# Editing a nanobody against a DUF4177 domain-containing protein

The nanobody covered a surface built around a helix, flanked by strands and loops, with hydrophobic side chains lying among charged ones. This surface belonged to a DUF4177 domain-containing protein from Alphaproteobacteria. All structures and binding effects described here were computed, not measured.

Target sequence: MSLKTGRVFGTVTAAKEHFTLILNGQELKQAFAGDDLADICAIYEDYCAKTGWVLPSSPVSFYPTHDRGPGYTTRCYGVTFEDGTTGNFSLEKALRAIAA

Starting nanobody: EVQLQASGGGLVQAGGSLRLSCAASGRTRGILSTAWFRQAPGKEREFVTAIRWFMDSTSYTDSVKGRFTISRDNAKNTVYLEMNSLKPEDTAVYYCATSTRLIPYPRKSPSLYDYWGQGTQVTVSS

Backbone model:
């Protein structure tokens, strides 16, 4: 598994470990920067390409957040777009989509 | 810790073409945007074009749309500017610049770019 940043993972498990450390190592709602931001951008682009998802506009920040559902709250990647709207994505869903 | 090498400038006649290169080295993994600026004698540096790593989305100043094309070769860490149908008013020193931030395209300020290459002279004669 290779990112357009040049980072290569030997397995999907190695990729999951890398992005889980990034996600858990940052304070909620604090934007990622540097190499972490570049890696997150790359995996989000691959996820969008694989699923055919059409974005409202280009992303301008990524940050840790929570996705809340019936009986659960899950730490996930949040995204803010140029038009001010927000979204999120699950690391697990993104990796499954890219690996399929 | 990003070094940028801009090259490909020269002297051409109006209507001619040139291809500029901006090769990045050092800590290139964090680059998220690359832009070309130009500065003609007696004028302020102006935005020409940019490419963002995300989806390779591009932006151009109006005066170069349809004539200039920015592209990226990820394997070589190089951004290209293909300039066609050149005009004398395109004469300038061309600078490439990179940012490690996600830059909204309405914000074309030079202060948003962290690393700059040395300029390459483009001269277009009639």
């Amino acid at each position: 598994m290779s990112l357009k940043t040049g980072r290569v993972f030997g397995t999907v498990t190695a990729a999951k470990e890398h992005f889980t450390l990034i996600l858990n190592g940052q304070e909620l709602k604090q934007a990622f920067a540097g190499d972490d931001l570049a890696d997150i951008c790359a995996i989000y682009e691959d996820y969008c390409a694989k699923t055919g998802w059409v974005l409202p506009s280009s992303p301008v920040s990524f940050y840790p957040t929570h996705d809340r559902g019936p009986g659960y709250t899950t730490r996930c990647y949040g995204v803010t777009f140029e038009d001010g709207t927000t979204g999120n994505f699950s690391l697990e869903k993104a990796l499954r989509a890219i690996a399929a | 810790e990003v070094q940028l090498q801009a090259s490909g400038g020269g002297l051409v006649q109006a209507g001619g073409s040139l291809r500029l290169s901006c090769a990045a080295s050092g800590r290139t993994r964090g680059i998220l945007s690359t832009a070309w600026f130009r500065q003609a004698p007696g004028k302020e540096r102006e935005f020409v074009t940019a490419i963002r790593w995300f989806m390779d989305s591009t932006s151009y100043t109006d005066s170069v749309k349809g004539r200039f094309t920015i592209s990226r070769d990820n394997a070589k860490n190089t951004v290209y500017l293909e300039m066609n149908s050149l005009k004398p008013e395109d004469t300038a020193v061309y600078y490439c610049a990179t940012s490690t931030r996600l830059i909204p395209y309405p914000r074309k300020s030079p202060s948003l770019y962290d690393y700059w290459g040395q300029g390459t002279q483009v001269t277009v004669s009639s």

Numbering is sequential along each chain and follows no antibody scheme.

At the start, the binder's L32, F54 and L102, one from each binding loop (CDR1 to CDR3), covered a patch including target L37, C41, Y44 and V60. Binder R27, R52 and D56 formed salt bridges with target D35, E82 and K4, respectively. Each variant was made from, and compared with, the best design so far, called the reference.

## M55R

M55R, in CDR2, was predicted to improve binding. Arginine kept methionine's backbone hydrogen bond and packing with target E45 and also reached target L55. Its positive charge may have suited the acidic E45, although no salt bridge appeared. This variant became the reference.

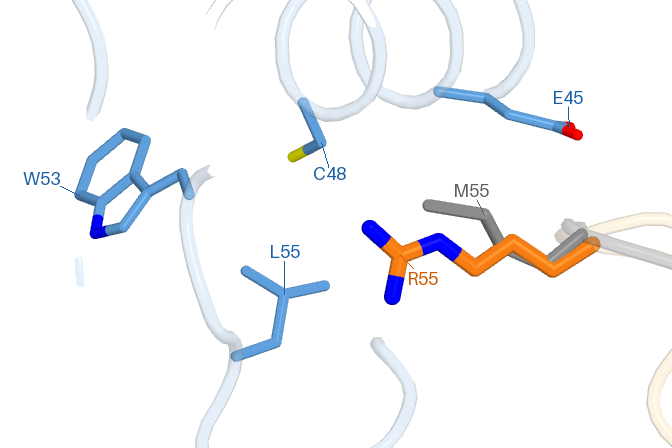
M55R (old side chain gray, new orange) beside target E45, C48, W53 and L55 (blue). Dashes in these pictures mark polar contacts in a single prediction; the discussion ignores those that don't recur across predictions.

## T100N

According to the structural model, T100N in CDR3 greatly increased binding. Threonine had only grazed target L37, whereas N100 formed a backbone-to-backbone hydrogen bond with target G34. Binder G30, L32 and W53 gained contacts with target D35, G34 and C41, respectively, suggesting a closer fit along the helix. The edit was carried forward.

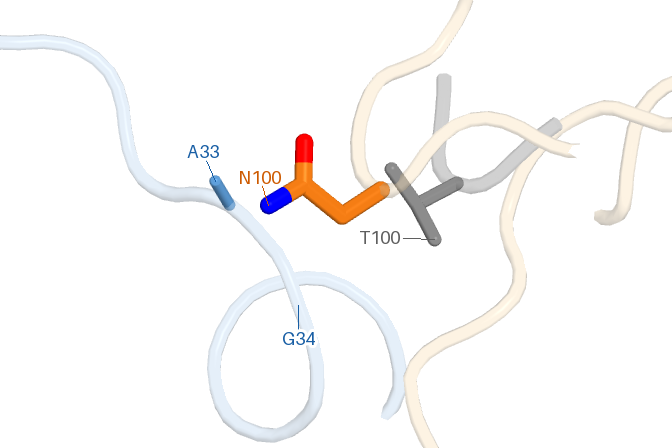
T100N beside target A33 and G34.

## W53F

The modeled complex suggested that W53F in CDR2 left binding about the same. Phenylalanine kept the contacts with target K4 and T5 and traded C41 for A42. The binder's hydrogen bonds to target G34 and D35 disappeared without evident cost. The reference kept tryptophan.

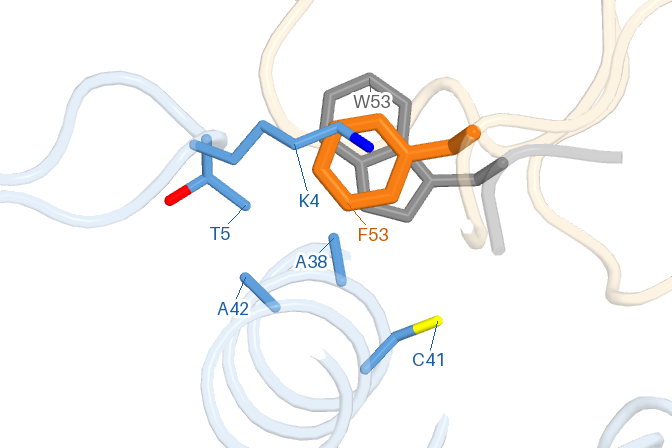
W53F beside target K4, T5, C41 and A42.

## R55A

The predicted effect of R55A was a large reduction in binding. Alanine preserved the backbone hydrogen bond to target E45 but no longer lay against that residue, so a long side chain probably mattered. Binder N74, in the framework, also lost its bond to target K4.

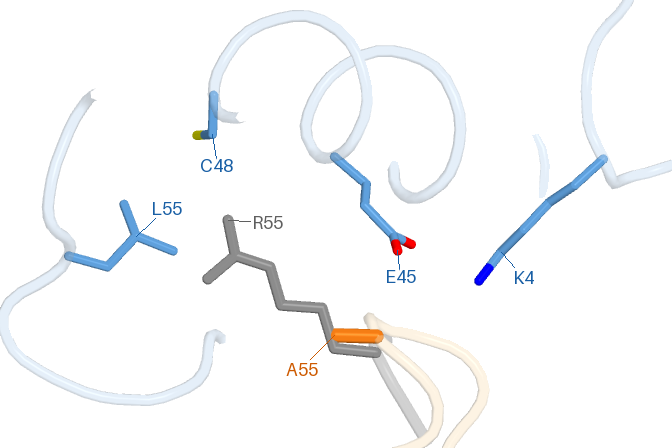
R55A beside target K4, E45 and L55.

## R52S and L102W

In the model, R52S with L102W sharply decreased binding. Binder R52 had bonded to target S58 and E82, while L102 had rested on target L37, C41 and V60. The variant could not be placed reliably, and neither edit could be blamed alone.

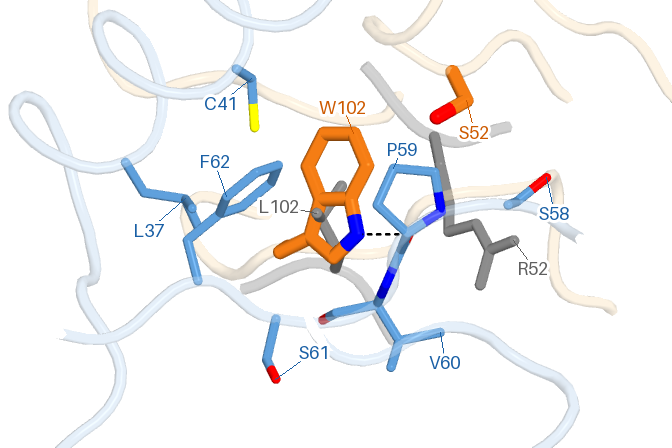
R52S and L102W beside target L37, C41, S58 and V60.

## W53E and F54R

Modeling suggested that W53E with F54R loosened binding greatly. The original rings had covered target residues including T5, C41, Y44 and P59. Burying charges there would plausibly be costly, but no dependable arrangement emerged to show this.

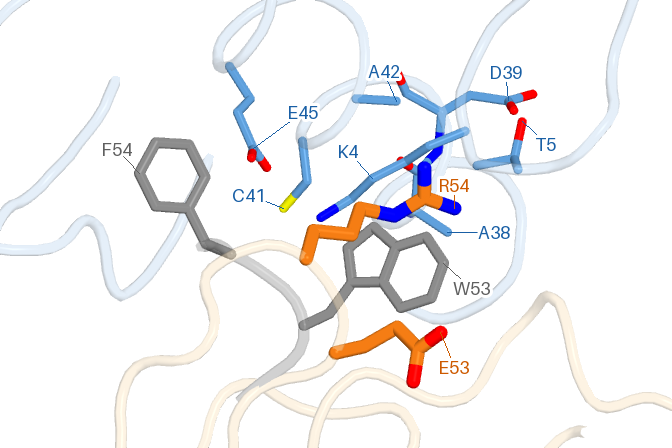
W53E and F54R, laid onto the earlier design's pose, beside target K4, T5, C41 and E45.

## L102G and P104R

Together, L102G and P104R were expected to reduce binding severely. Both original CDR3 residues had touched target V60. Removing leucine's side chain while adding a charge may have spoiled this hydrophobic contact, though the new geometry was uncertain.

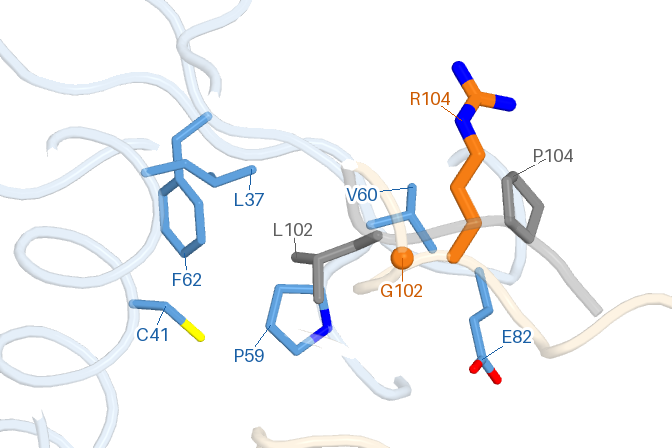
L102G and P104R beside target L37, C41, V60 and E82.

## R29G

By the model's account, R29G in CDR1 strongly decreased binding. Arginine had hydrogen-bonded to the backbone of target T5 and leaned on D35, whereas glycine only brushed D35 and A38. Lost contacts, and perhaps added loop flexibility, apparently outweighed any relief from repulsion by target R7.

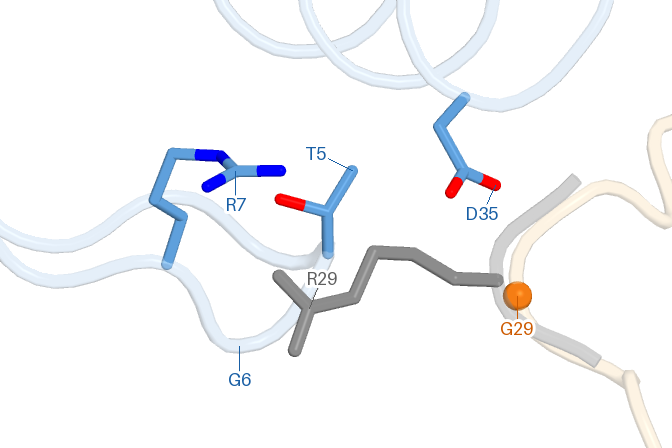
R29G beside target T5, R7 and D35.

## R52K

The computed complex indicated much looser binding with R52K. Lysine kept the salt bridge to target E82 but lost the hydrogen bond to S58, and binder G30 lost its bond to target D35. Positive charge alone seemed insufficient, perhaps because arginine's broad tip can bond in more directions.

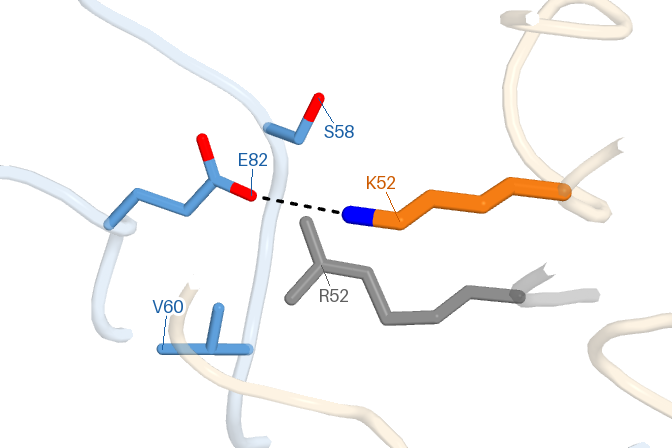
R52K beside target S58, V60 and E82.

## L32K

L32K was predicted to weaken binding greatly. Leucine had sat against target G34, L37 and A38, a largely nonpolar spot likely to disfavor a charge. Where lysine would sit remained unresolved.

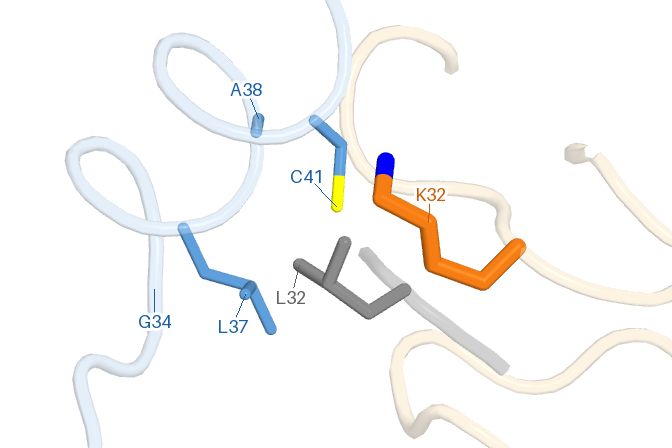
L32K beside target G34, L37 and A38.

## R52G

According to the model, R52G decreased binding steeply. Glycine made no lasting contact to replace the bonds to target S58 and E82, which probably explained the loss. Binder N74 also lost its bond to target K4.

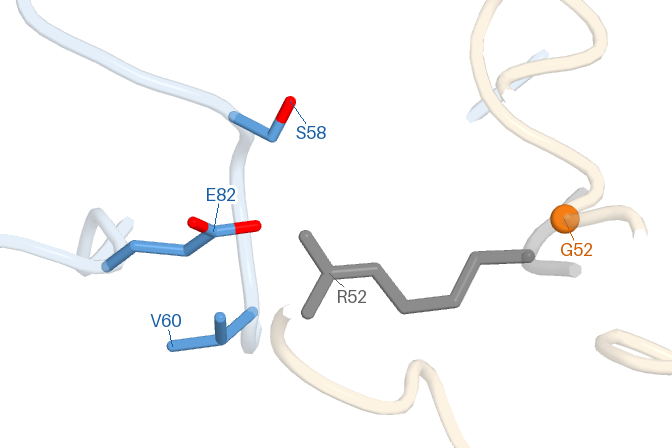
R52G beside target S58, V60 and E82.

## R52Y

The modeled complex suggested that R52Y loosened binding. Tyrosine gave up the salt bridge to target E82, and CDR1 lost contacts around the helix. However, it lay against target S58 and hydrogen-bonded to the P59 backbone, possibly explaining why it cost less than lysine or glycine.

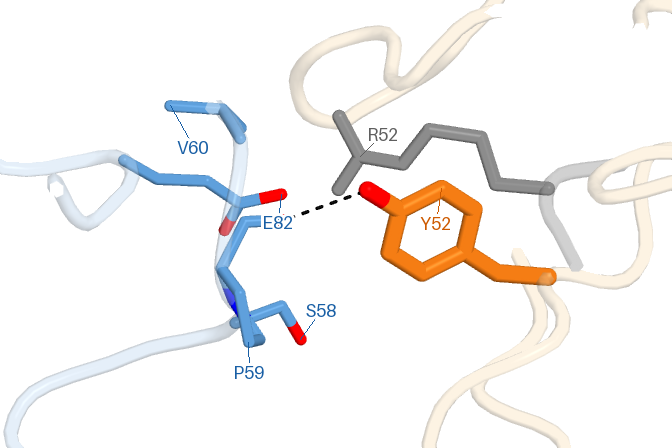
R52Y beside target S58, P59 and E82.

## L102Y

The computed effect of L102Y was a large drop in binding. Leucine had fitted against target L37, C41 and V60, but the tyrosine variant had no trustworthy placement. A bulky ring may not have fitted, consistent with the earlier variant containing L102W.

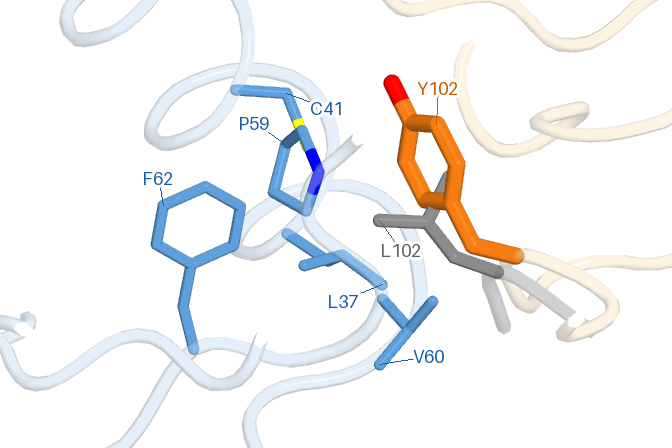
L102Y beside target L37, C41, V60 and F62.

## R55Y

In the structural model, R55Y greatly decreased binding. Tyrosine left target E45 for C41 and P59, while binder W53 lost target C41 and binder R52 lost its bond to target S58. The ring seemed to intrude on its neighbors' sites.

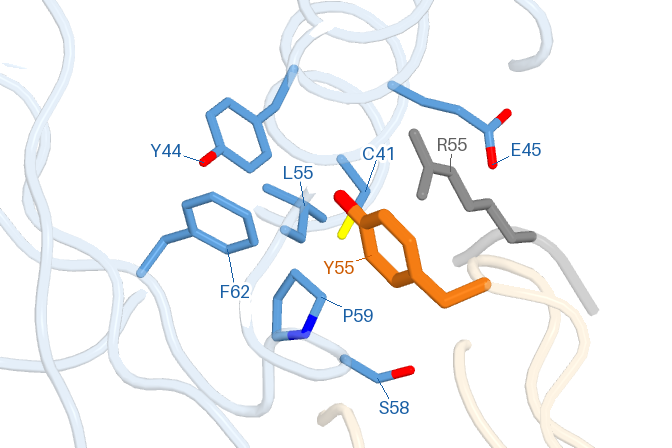
R55Y beside target C41, E45, S58 and P59.

## R27I and R55K

Modeling indicated far looser binding for R27I with R55K. Isoleucine lost the salt bridge to target D35 and found no stable replacement, while lysine kept arginine's contacts with target E45. This pointed toward position 27, but neither edit was tried alone.

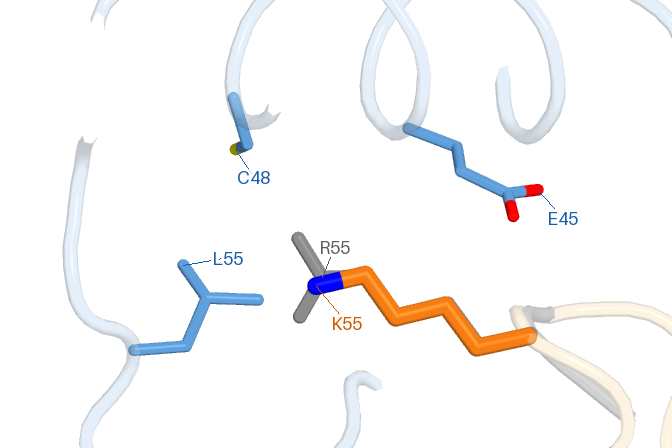
R55K beside target E45, C48 and L55.

## L32Y

L32Y was expected to reduce binding sharply. Tyrosine still touched target L37 and A38 and added hydrogen bonds to the G34 and A38 backbones. However, binder G30, N100 and R101 lost their contacts with target D35, G34 and A33, respectively, suggesting that the larger ring displaced the surrounding loops.

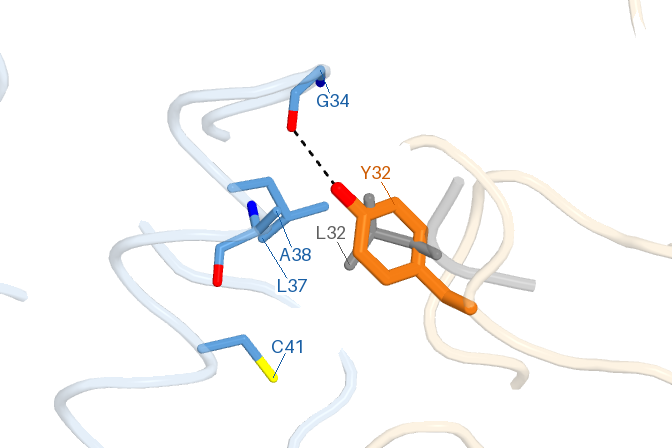
L32Y beside target G34, L37 and A38.

## Y105E and P106R

According to the model, Y105E with P106R in CDR3 increased binding. Position 105 kept its backbone hydrogen bond to target E82 and now also pressed against it, despite their like charges. R106 added a backbone bond to E82, which proline had scarcely reached. Binder R52 lost its bond to target S58, and binder L102 its contact with target L37. Neither edit could be credited alone, and both entered the reference.

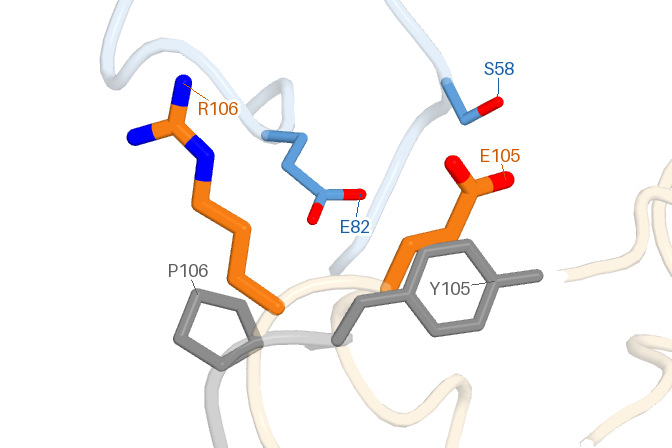
Y105E and P106R beside target S58 and E82.

## W53F alongside E105 and R106

The modeled complex suggested that W53F again made essentially no difference to binding. Phenylalanine kept the packing against target K4, T5, A38 and C41 but lost tryptophan's hydrogen bond to the A38 backbone, which therefore seemed dispensable. The reference stayed unchanged.

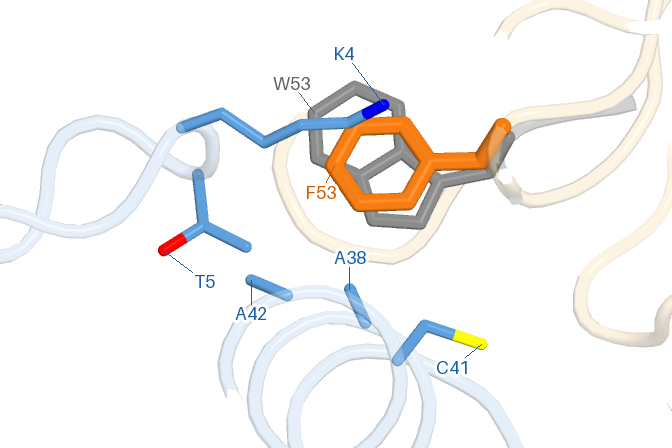
W53F beside target K4, T5, A38 and C41.

## The resulting design

The best design carried M55R, T100N, Y105E and P106R. It was predicted to bind far better than the starting nanobody, through a confidently modeled interface.

Final sequence: EVQLQASGGGLVQAGGSLRLSCAASGRTRGILSTAWFRQAPGKEREFVTAIRWFRDSTSYTDSVKGRFTISRDNAKNTVYLEMNSLKPEDTAVYYCATSNRLIPERRKSPSLYDYWGQGTQVTVSS

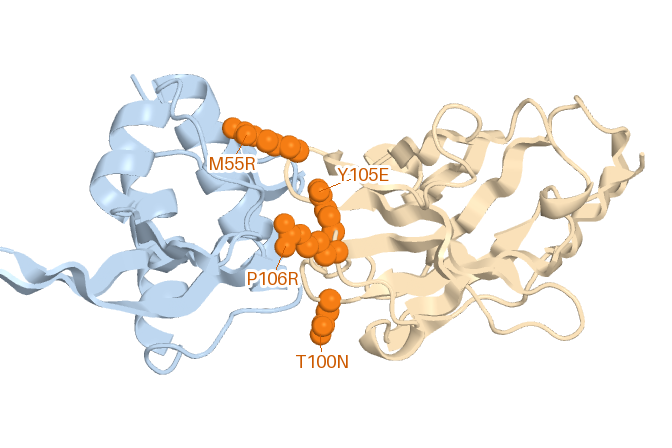
The final complex, with the target pale blue, the binder pale orange and side chains differing from the start as orange spheres.

## What this target wants from a binder

The predictions favored a hydrophobic center of the proper size: leucines at binder positions 32 and 102 against the target's helix and V60, tryptophan or phenylalanine at 53, and F54 and P104 retained, although those two were edited only in pairs.

Around that center, they favored binder arginines: 29 and probably 27 near target D35, 55 against target E45, and 52 linking target E82 to the S58–P59 loop. In CDR3 they favored N100 and the E105–R106 pair, which made backbone hydrogen bonds to target G34 and E82, respectively.

They disfavored charges in the hydrophobic center, tyrosine at 32, 52, 55 or 102, and shortening the arginines, even to lysine at 52. New hydrogen bonds did not ensure better predicted binding when neighboring loops lost their own contacts.